How does a binder grip a surface made largely of small, nonpolar side chains? The site on this PIG-L family deacetylase from Chloroflexota offered helices rich in alanine and isoleucine, along with acidic and basic residues, so a nanobody had to accommodate both shape and charge. All structures and effects on binding were computed with a model, not measured.

Target sequence: MTTTGTPTTSLHELAGYYDAIYLSPHLDDAILSCGGQIAQCTRRGQRILIVTVMAGDPQEDVENDYIRSLHERWALGRDAAAQRRAEDIAACAILGADPLHWSLPDCIYRLHPVDGRPLYVSDDDIFGDVHPSEQPLVEQIAEWLKTLPAHARCYAPLTVGHHVDHLLVAEAAQRAFGSALYFYEDYPYAQQTDKLKAVIDPSSLSWTPTVVPLSEADLAAKIEAILAYRSQLSTFFTDRADLERQVKGYAASVGGERIWQKRQG

Starting nanobody: QLQLVESGGGLVQAGGSMRLSCAASGFTFIPGMGWHRQAPGKQRELVAKIARVATRYDDSVKGRFTISRDNTKNTVYLQMNSLKVEDTAVYYCAALGVDGSSAEYYWGQGTQVTVSS

Computed backbone of the complex, before any changes:
């Protein structure tokens, strides 16, 4: 019997307990930041779920100069979200993690609920403040997060780089799970010292870091998984050699992958 | 033509061993492969899957079954030791095939494994 099927994590596969859930705003973020530790966990037989919140297709045909410029950089057309979902499925499979894709579109496709105008049309917009009309979206995402399977650990973006979708996911995760969260540094933005310091004041006692050491095999698996995001590589890297140099260089400077927790009290 | 061909099944006494193989052909990129099984009257369930350096096993087979992969031949193997009657099932090879905007699982036709007491 030869059959084909959609590789999206099914309800059957979602049944049961996960050792960890990683919340990814976009199709790539969790693996860019945490791919090494995820490989380490799955090698030990742990079940890892990677939830991408903004994985949906645009609900309407939205086109503007900004979207066009991004699609050109990605070398993608109107099916950009579908191709990015396929890339994420491949990356998750390389690491042995399960993907879950939610239906919210990327901020560049989202429209004002009243006048239908695009909310985010430039780099300044997407790295600025969450648009006031999107406050209800935080609660919507928080309610969806409460439906996830039982798990021991949950990881959310620290919001290094101040991307509006990372801000939305982090806020929703805090509402849904409270102080029981781990926060990953949003790579590659975390390698820019000024962007990390904007979130983690070095004089503050509010945050506690933990470094997850990576073996050579963990790092190699991370790099292979990042390479699966073929459409996204040009956003961050000039070529494969540059990708390997940057990823290995940051891991060496940190001692692995760094996770943050808010201090209790 | 995309194909997954299983081999190695058959009849074995409880406590015995068996090795399944599955050869994949026609695929341009296979990020993951694995084995599922379906016992009579039951749903198909994961047995084992293999990624780059990581494996995942169903709890019922941990310590008894070993999955491995030869990337040069695009072939996945399942070594089954200490077989039990409840391991009786049709075993299906699975491969994730990725091409452009499509990522889909492909399945072999299945090979019967029967464990007699």
């Amino acid at each position: 019997m030869t059959t084909t099927g959609t590789p999206t994590t099914s309800l059957h596969e979602l049944a049961g307990y996960y050792d960890a859930i990683y919340l990814s705003p976009h199709l790539d973020d969790a693996i860019l930041s945490c791919g090494g530790q995820i490989a380490q966990c799955t090698r030990r037989g742990q079940r890892i779920l990677i939830v991408t919140v903004m994985a949906g297709d645009p609900q309407e045909d939205v086109e503007n100069d900004y979207i066009r410029s991004l699609h050109e950089r990605w070398a993608l057309g109107r099916d950009a979200a579908a191709q990015r979902r396929a890339e994420d499925i491949a990356a998750c499979a390389i690491l042995g993690a399960d993907p879950l894709h939610w239906s919210l579109p990327d901020c560049i496709y989202r429209l004002h609920p009243v006048d239908g105008r695009p909310l985010y049309v430039s780099d300044d917009d997407i790295f600025g403040d969450v648009h006031p009309s999107e406050q209800p979206l935080v609660e919507q995402i928080a309610e969806w997060l409460k439906t996830l399977p039982a798990h021991a650990r949950c990881y959310a973006p620290l919001t290094v780089g101040h991307h509006v979708d990372h801000l939305l996911v982090a806020e929703a995760a805090q509402r849904a799970f409270g102080s029981a969260l781990y926060f990953y540094e949003d790579y590659p933005y975390a390698q820019q010292t000024d962007k990390l310091k904007a979130v983690i004041d070095p004089s503050s006692l509010s945050w506690t870091p933990t470094v997850v050491p990576l073996s050579e095999a963990d790092l190699a698996a991370k790099i292979e998984a990042i390479l699966a995001y073929r459409s996204q590589l040009s956003t961050f890297f000039t070529d494969r050699a540059d990708l390997e140099r940057q990823v290995k260089g940051y891991a060496a400077s940190v001692g692995g992958e760094r996770i943050w927790q808010k201090r209790q009290g | 033509q995309l194909q997954l061909v299983e081999s190695g099944g058959g009849l074995v006494q409880a406590g015995g061993s068996m090795r399944l193989s599955c050869a994949a052909s026609g695929f341009t990129f296979i990020p993951g492969m694995g084995w599922h099984r379906q016992a009579p009257g039951k749903q198909r369930e994961l047995v084992a899957k293999i990624a780059r350096v990581a494996t995942r096993y169903d709890d019922s087979v941990k310590g008894r079954f070993t999955i491995s992969r030869d990337n040069t031949k695009n072939t996945v193997y399942l070594q089954m030791n200490s077989l039990k009657v409840e391991d009786t099932a049709v075993y299906y090879c699975a491969a994730l095939g990725v091409d452009g905007s499509s990522a889909e699982y492909y399945w072999g036709q299945g090979t019967q494994v029967t464990v007699s007491s």

Residues were numbered sequentially along each chain, not by an antibody scheme. Each variant was made from the best design so far, the incumbent.

The mutation A51S changed a CDR2 alanine that rested against the target's Ile94. The binder with A51S was predicted to outbind the starting design and became the incumbent. Ser51 only grazed target residues Ala93 through Gly96, but the binder's Phe29 and Val53 gained contacts with Ile94 and Leu95, respectively. The small hydroxyl may have helped the surrounding loops settle.

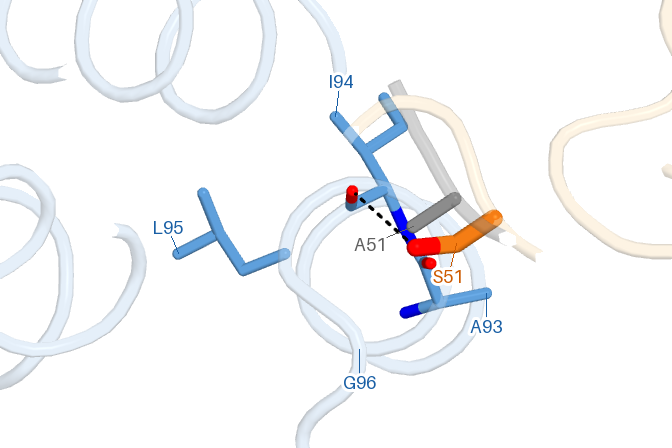
A51S is shown with the old side chain gray, the new one orange, and target residues Ala93, Ile94, Leu95 and Gly96 blue. Dashes in these pictures mark polar contacts in a single prediction; the text follows the consensus of the predictions, so the two can differ.

R56I replaced a CDR2 arginine that formed a salt bridge with the target's Asp98 and a hydrogen bond to the Gly96 backbone, while lying near the like-charged Arg47. This variant bound far worse, according to the prediction. The pose shifted, and Ile56 lay against target Thr42, Gly45 and Arg47. Relief from repulsion apparently could not repay the lost polar bonds.

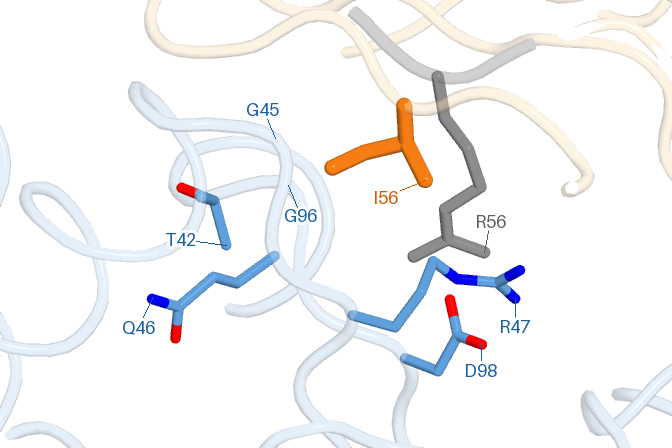
R56I is shown with target residues including Thr42, Arg47, Gly96 and Asp98.

G97Y put an aromatic ring on a CDR3 glycine that had no stable target contact. When binding was computed, the mutation helped, and it was carried forward. Tyr97 made no stable contact either, although the pose moved. The contacts did not explain the gain.

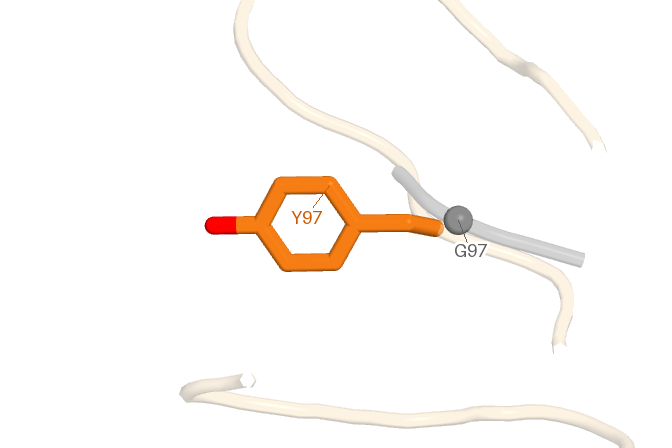
G97Y is shown with no target residue near enough to draw.

V98W enlarged a CDR3 valine that sat on the target's Ala86 and Ala90. Predicted engagement remained about steady, and the incumbent stayed. In a shifted pose, Trp98 kept both alanines and reached Glu87, and binder Arg56 gained a contact, but binder Pro31, Ser51 and Ser101 lost interactions. Gains and losses plausibly cancelled.

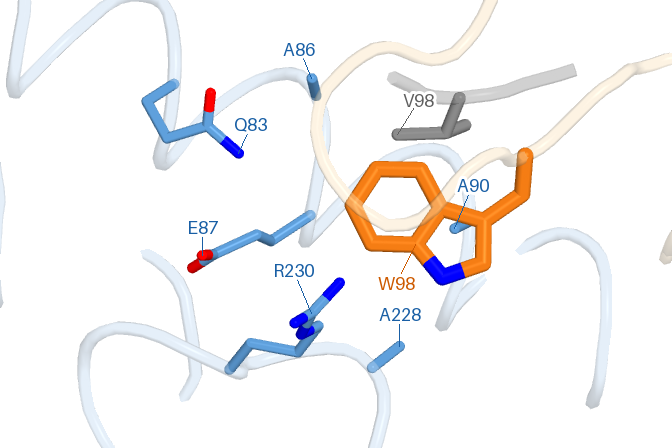
V98W is shown with target residues including Ala86, Glu87 and Ala90.

S102P and A103S came together in CDR3, where Ser102 brushed the target's Ala86 and Ala103 nestled against Ala86 and Ile89. Modelled engagement waned sharply, and the variant could not be placed reliably on the target. Proline may have distorted the loop, or serine may have suited the nonpolar patch poorly.

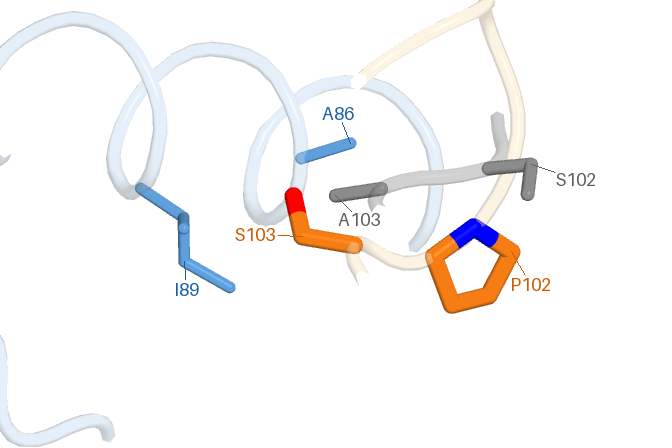
S102P and A103S are shown with target Ala86 and Ile89.

L96I moved the branch point of a CDR3 side chain that leaned on the target's Ile89. The binder with L96I was predicted to underperform the incumbent by a wide margin. Ile96 still met Ile89, but the pose changed. Branching nearer the backbone perhaps altered how the loop sat, since hydrophobicity hardly differed.

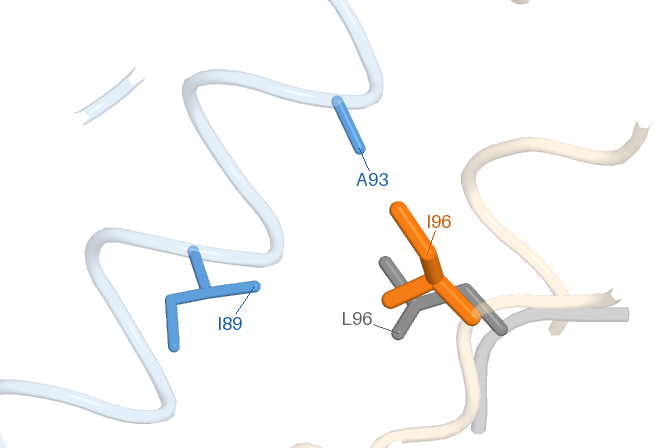
L96I is shown with target Ile89 and Ala93.

G32E and S102T changed a CDR1 glycine without a lasting target contact and the CDR3 serine that skimmed the target's Ala86. This variant bound better in the model, and both mutations were kept. Glu32 lightly touched target Ala93, while Thr102 still only skimmed Ala86. Such faint contacts did not account for the gain, and neither mutation could be credited alone.

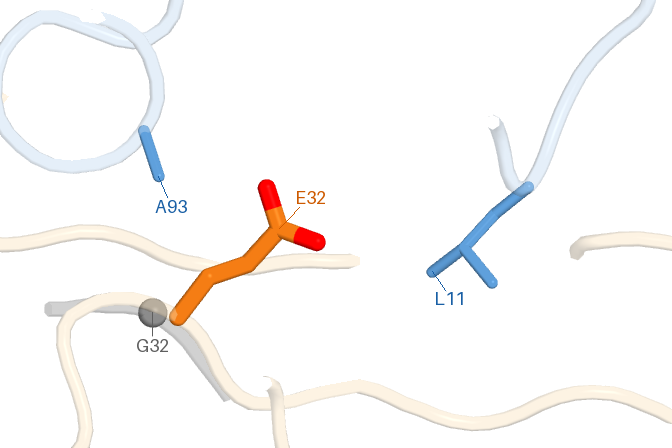
G32E is shown with target Leu11 and Ala93.

V98N and Y105M altered two CDR3 residues, the valine on the target's Ala86 and Ala90 and a tyrosine against its Leu11. Evaluated together, they greatly hurt predicted binding. Asn98 kept only Ala86, Met105 scarcely reached Leu11, and binder Ser101 left target Ala82 and Gln83. Thinner nonpolar packing was a likely cause, though either mutation could have been responsible.

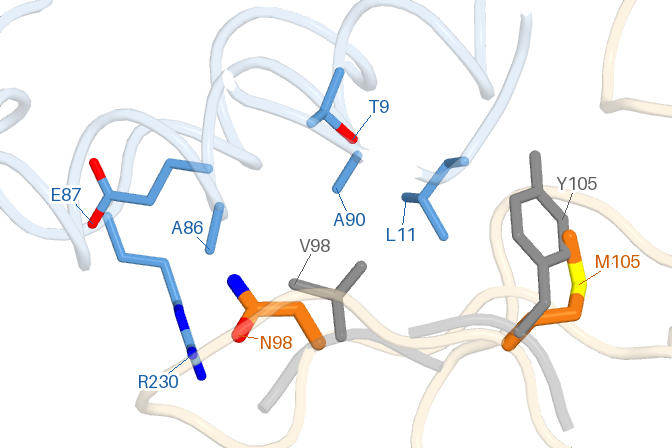
V98N and Y105M are shown with target residues including Leu11, Ala86 and Ala90.

V53A shortened a CDR2 valine touching the target's Ala39, Arg43 and Leu95, while A103L enlarged the CDR3 alanine on its Ala86 and Ile89. Engagement was expected to fade markedly. Ala53 made backbone hydrogen bonds with target Arg43 and Ile94, and Leu103 kept the alanine's partners, but binder Pro31, Leu96 and Val98 lost contacts. The leucine may have crowded its neighbours off the helix, or the valine's bulk may have been missed.

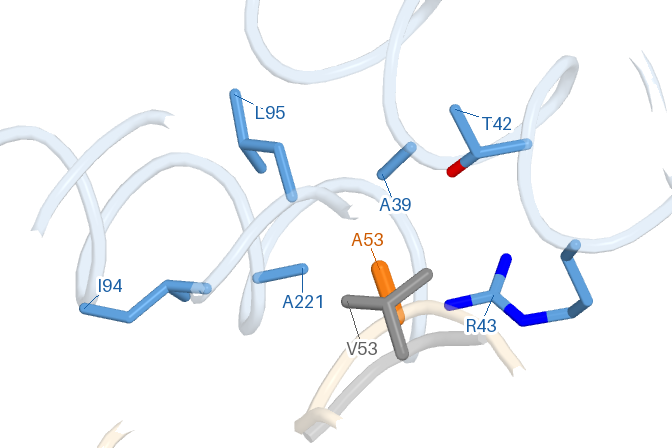
V53A is shown with target residues including Ala39, Arg43, Ile94 and Leu95.

P31W and V53W replaced the CDR1 proline lying on the target's Ala90 and Ala93 and the valine among its Ala39, Arg43 and Leu95. Computed engagement waned steeply. Trp31 met target Ala90 and Ile94, while Trp53 moved over to Ile94, Ala220 and Ala221. Binder Phe29 and Arg52 both lost Ile94, and Arg52 lost its salt bridge, suggesting that the large rings displaced useful interactions.

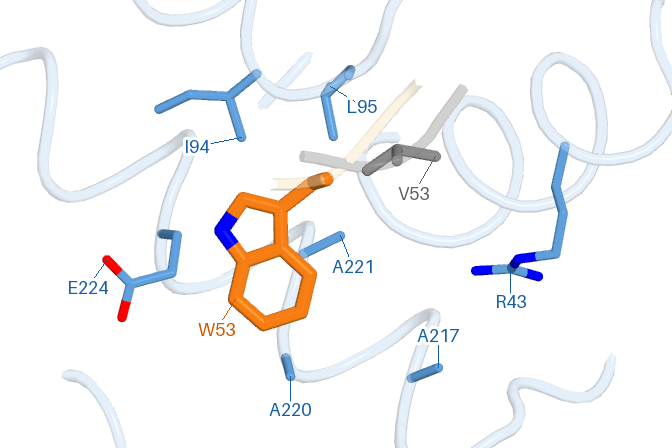
V53W is shown with target residues including Ile94, Ala220 and Ala221.

R52D reversed the charge of a CDR2 arginine that lay against the target's Ile94 and formed a salt bridge with Glu224. The binder with R52D underperformed the incumbent in the prediction. Asp52 held no lasting contact, presumably because it was too short to reach and shared the charge of Glu224. New contacts from binder Leu96 and Tyr105 to target Pro7 apparently did not compensate.

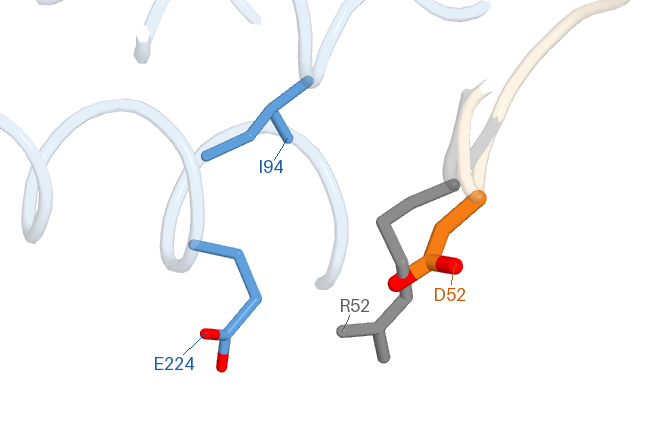
R52D is shown with target Ile94 and Glu224.

S51F and S101T changed two serines. In the incumbent, Ser51 hydrogen-bonded to the backbone of the target's Ala93 and Ile94, and Ser101 in CDR3 rested on its Ala82 and Gln83. The variant was expected to bind far worse. No dependable pose emerged. Phenylalanine lacked the hydroxyl and was probably too bulky so near the helix, although the threonine's share remained unknown.

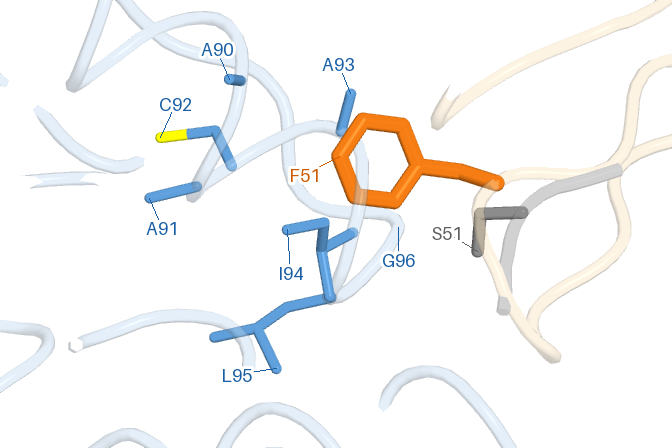
S51F is laid onto the earlier design's pose beside target residues Ala90 through Gly96.

Y97G restored glycine in place of the CDR3 tyrosine, which still had no stable partner on the target. The reversal neither clearly helped nor hurt computed binding, so Tyr97 stayed. Gly97 likewise found no partner, and binder Arg52, Val98 and Ser101 shed some packing. The tyrosine's earlier benefit may have mattered less once Glu32 and Thr102 were present.

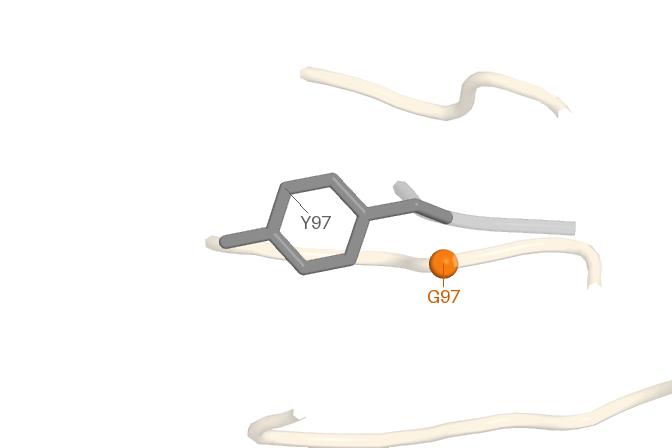
Y97G is shown without target residues, none being close enough to draw.

P31L exchanged the CDR1 proline on the target's Ala90 and Ala93 for a larger, more flexible nonpolar residue. Engagement was predicted to fade severely, and the binder's position became uncertain. Proline's compact ring or its restraint on the backbone probably mattered, a reading also consistent with the variant containing Trp31.

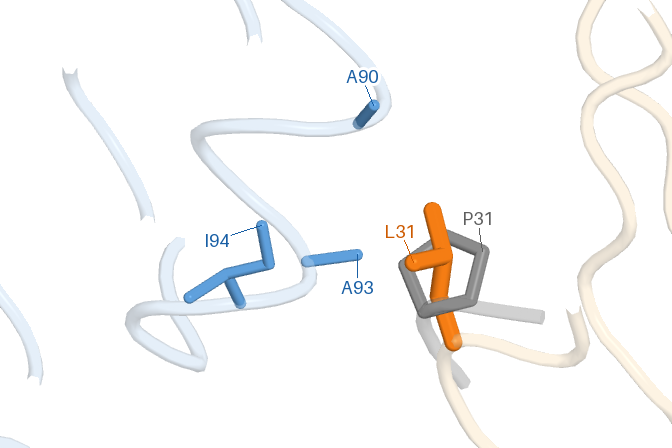
P31L is shown with target Ala90, Ala93 and Ile94.

The best design overall carried G32E, A51S, G97Y and S102T. It was predicted to bind far better than the start, with a confidently modelled interface.

Final nanobody: QLQLVESGGGLVQAGGSMRLSCAASGFTFIPEMGWHRQAPGKQRELVAKISRVATRYDDSVKGRFTISRDNTKNTVYLQMNSLKVEDTAVYYCAALYVDGSTAEYYWGQGTQVTVSS

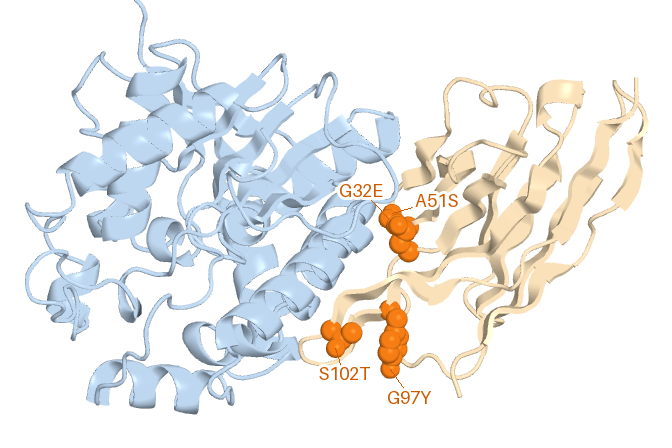
The final complex is shown with the target pale blue, the binder pale orange and the side chains that differ from the start as orange spheres.

For this target, the predictions favored closely fitted packing supported by salt bridges. In CDR2, that meant positive side chains, with Arg52 facing the target's Glu224 and Lys49 and Arg56 facing its Asp98, although Lys49 was never varied. They also favored a small hydrogen-bonding residue, Ser51, beside the target backbone at Ala93 and Ile94.

Along the target helix from Ala86 to Ile94, the preferred binder residues were compact Pro31 and leucine rather than isoleucine at 96. Position 98 accepted either valine or tryptophan. Support for keeping Val53, Ser101, Ala103 and Tyr105, and for adding Glu32 and Thr102, came only from paired mutations. The predictions argued against removing the salt-bridging arginines and, less certainly, against adding bulk at binder positions 31, 51, 53 or 103 or placing polar side chains at 98 or 103.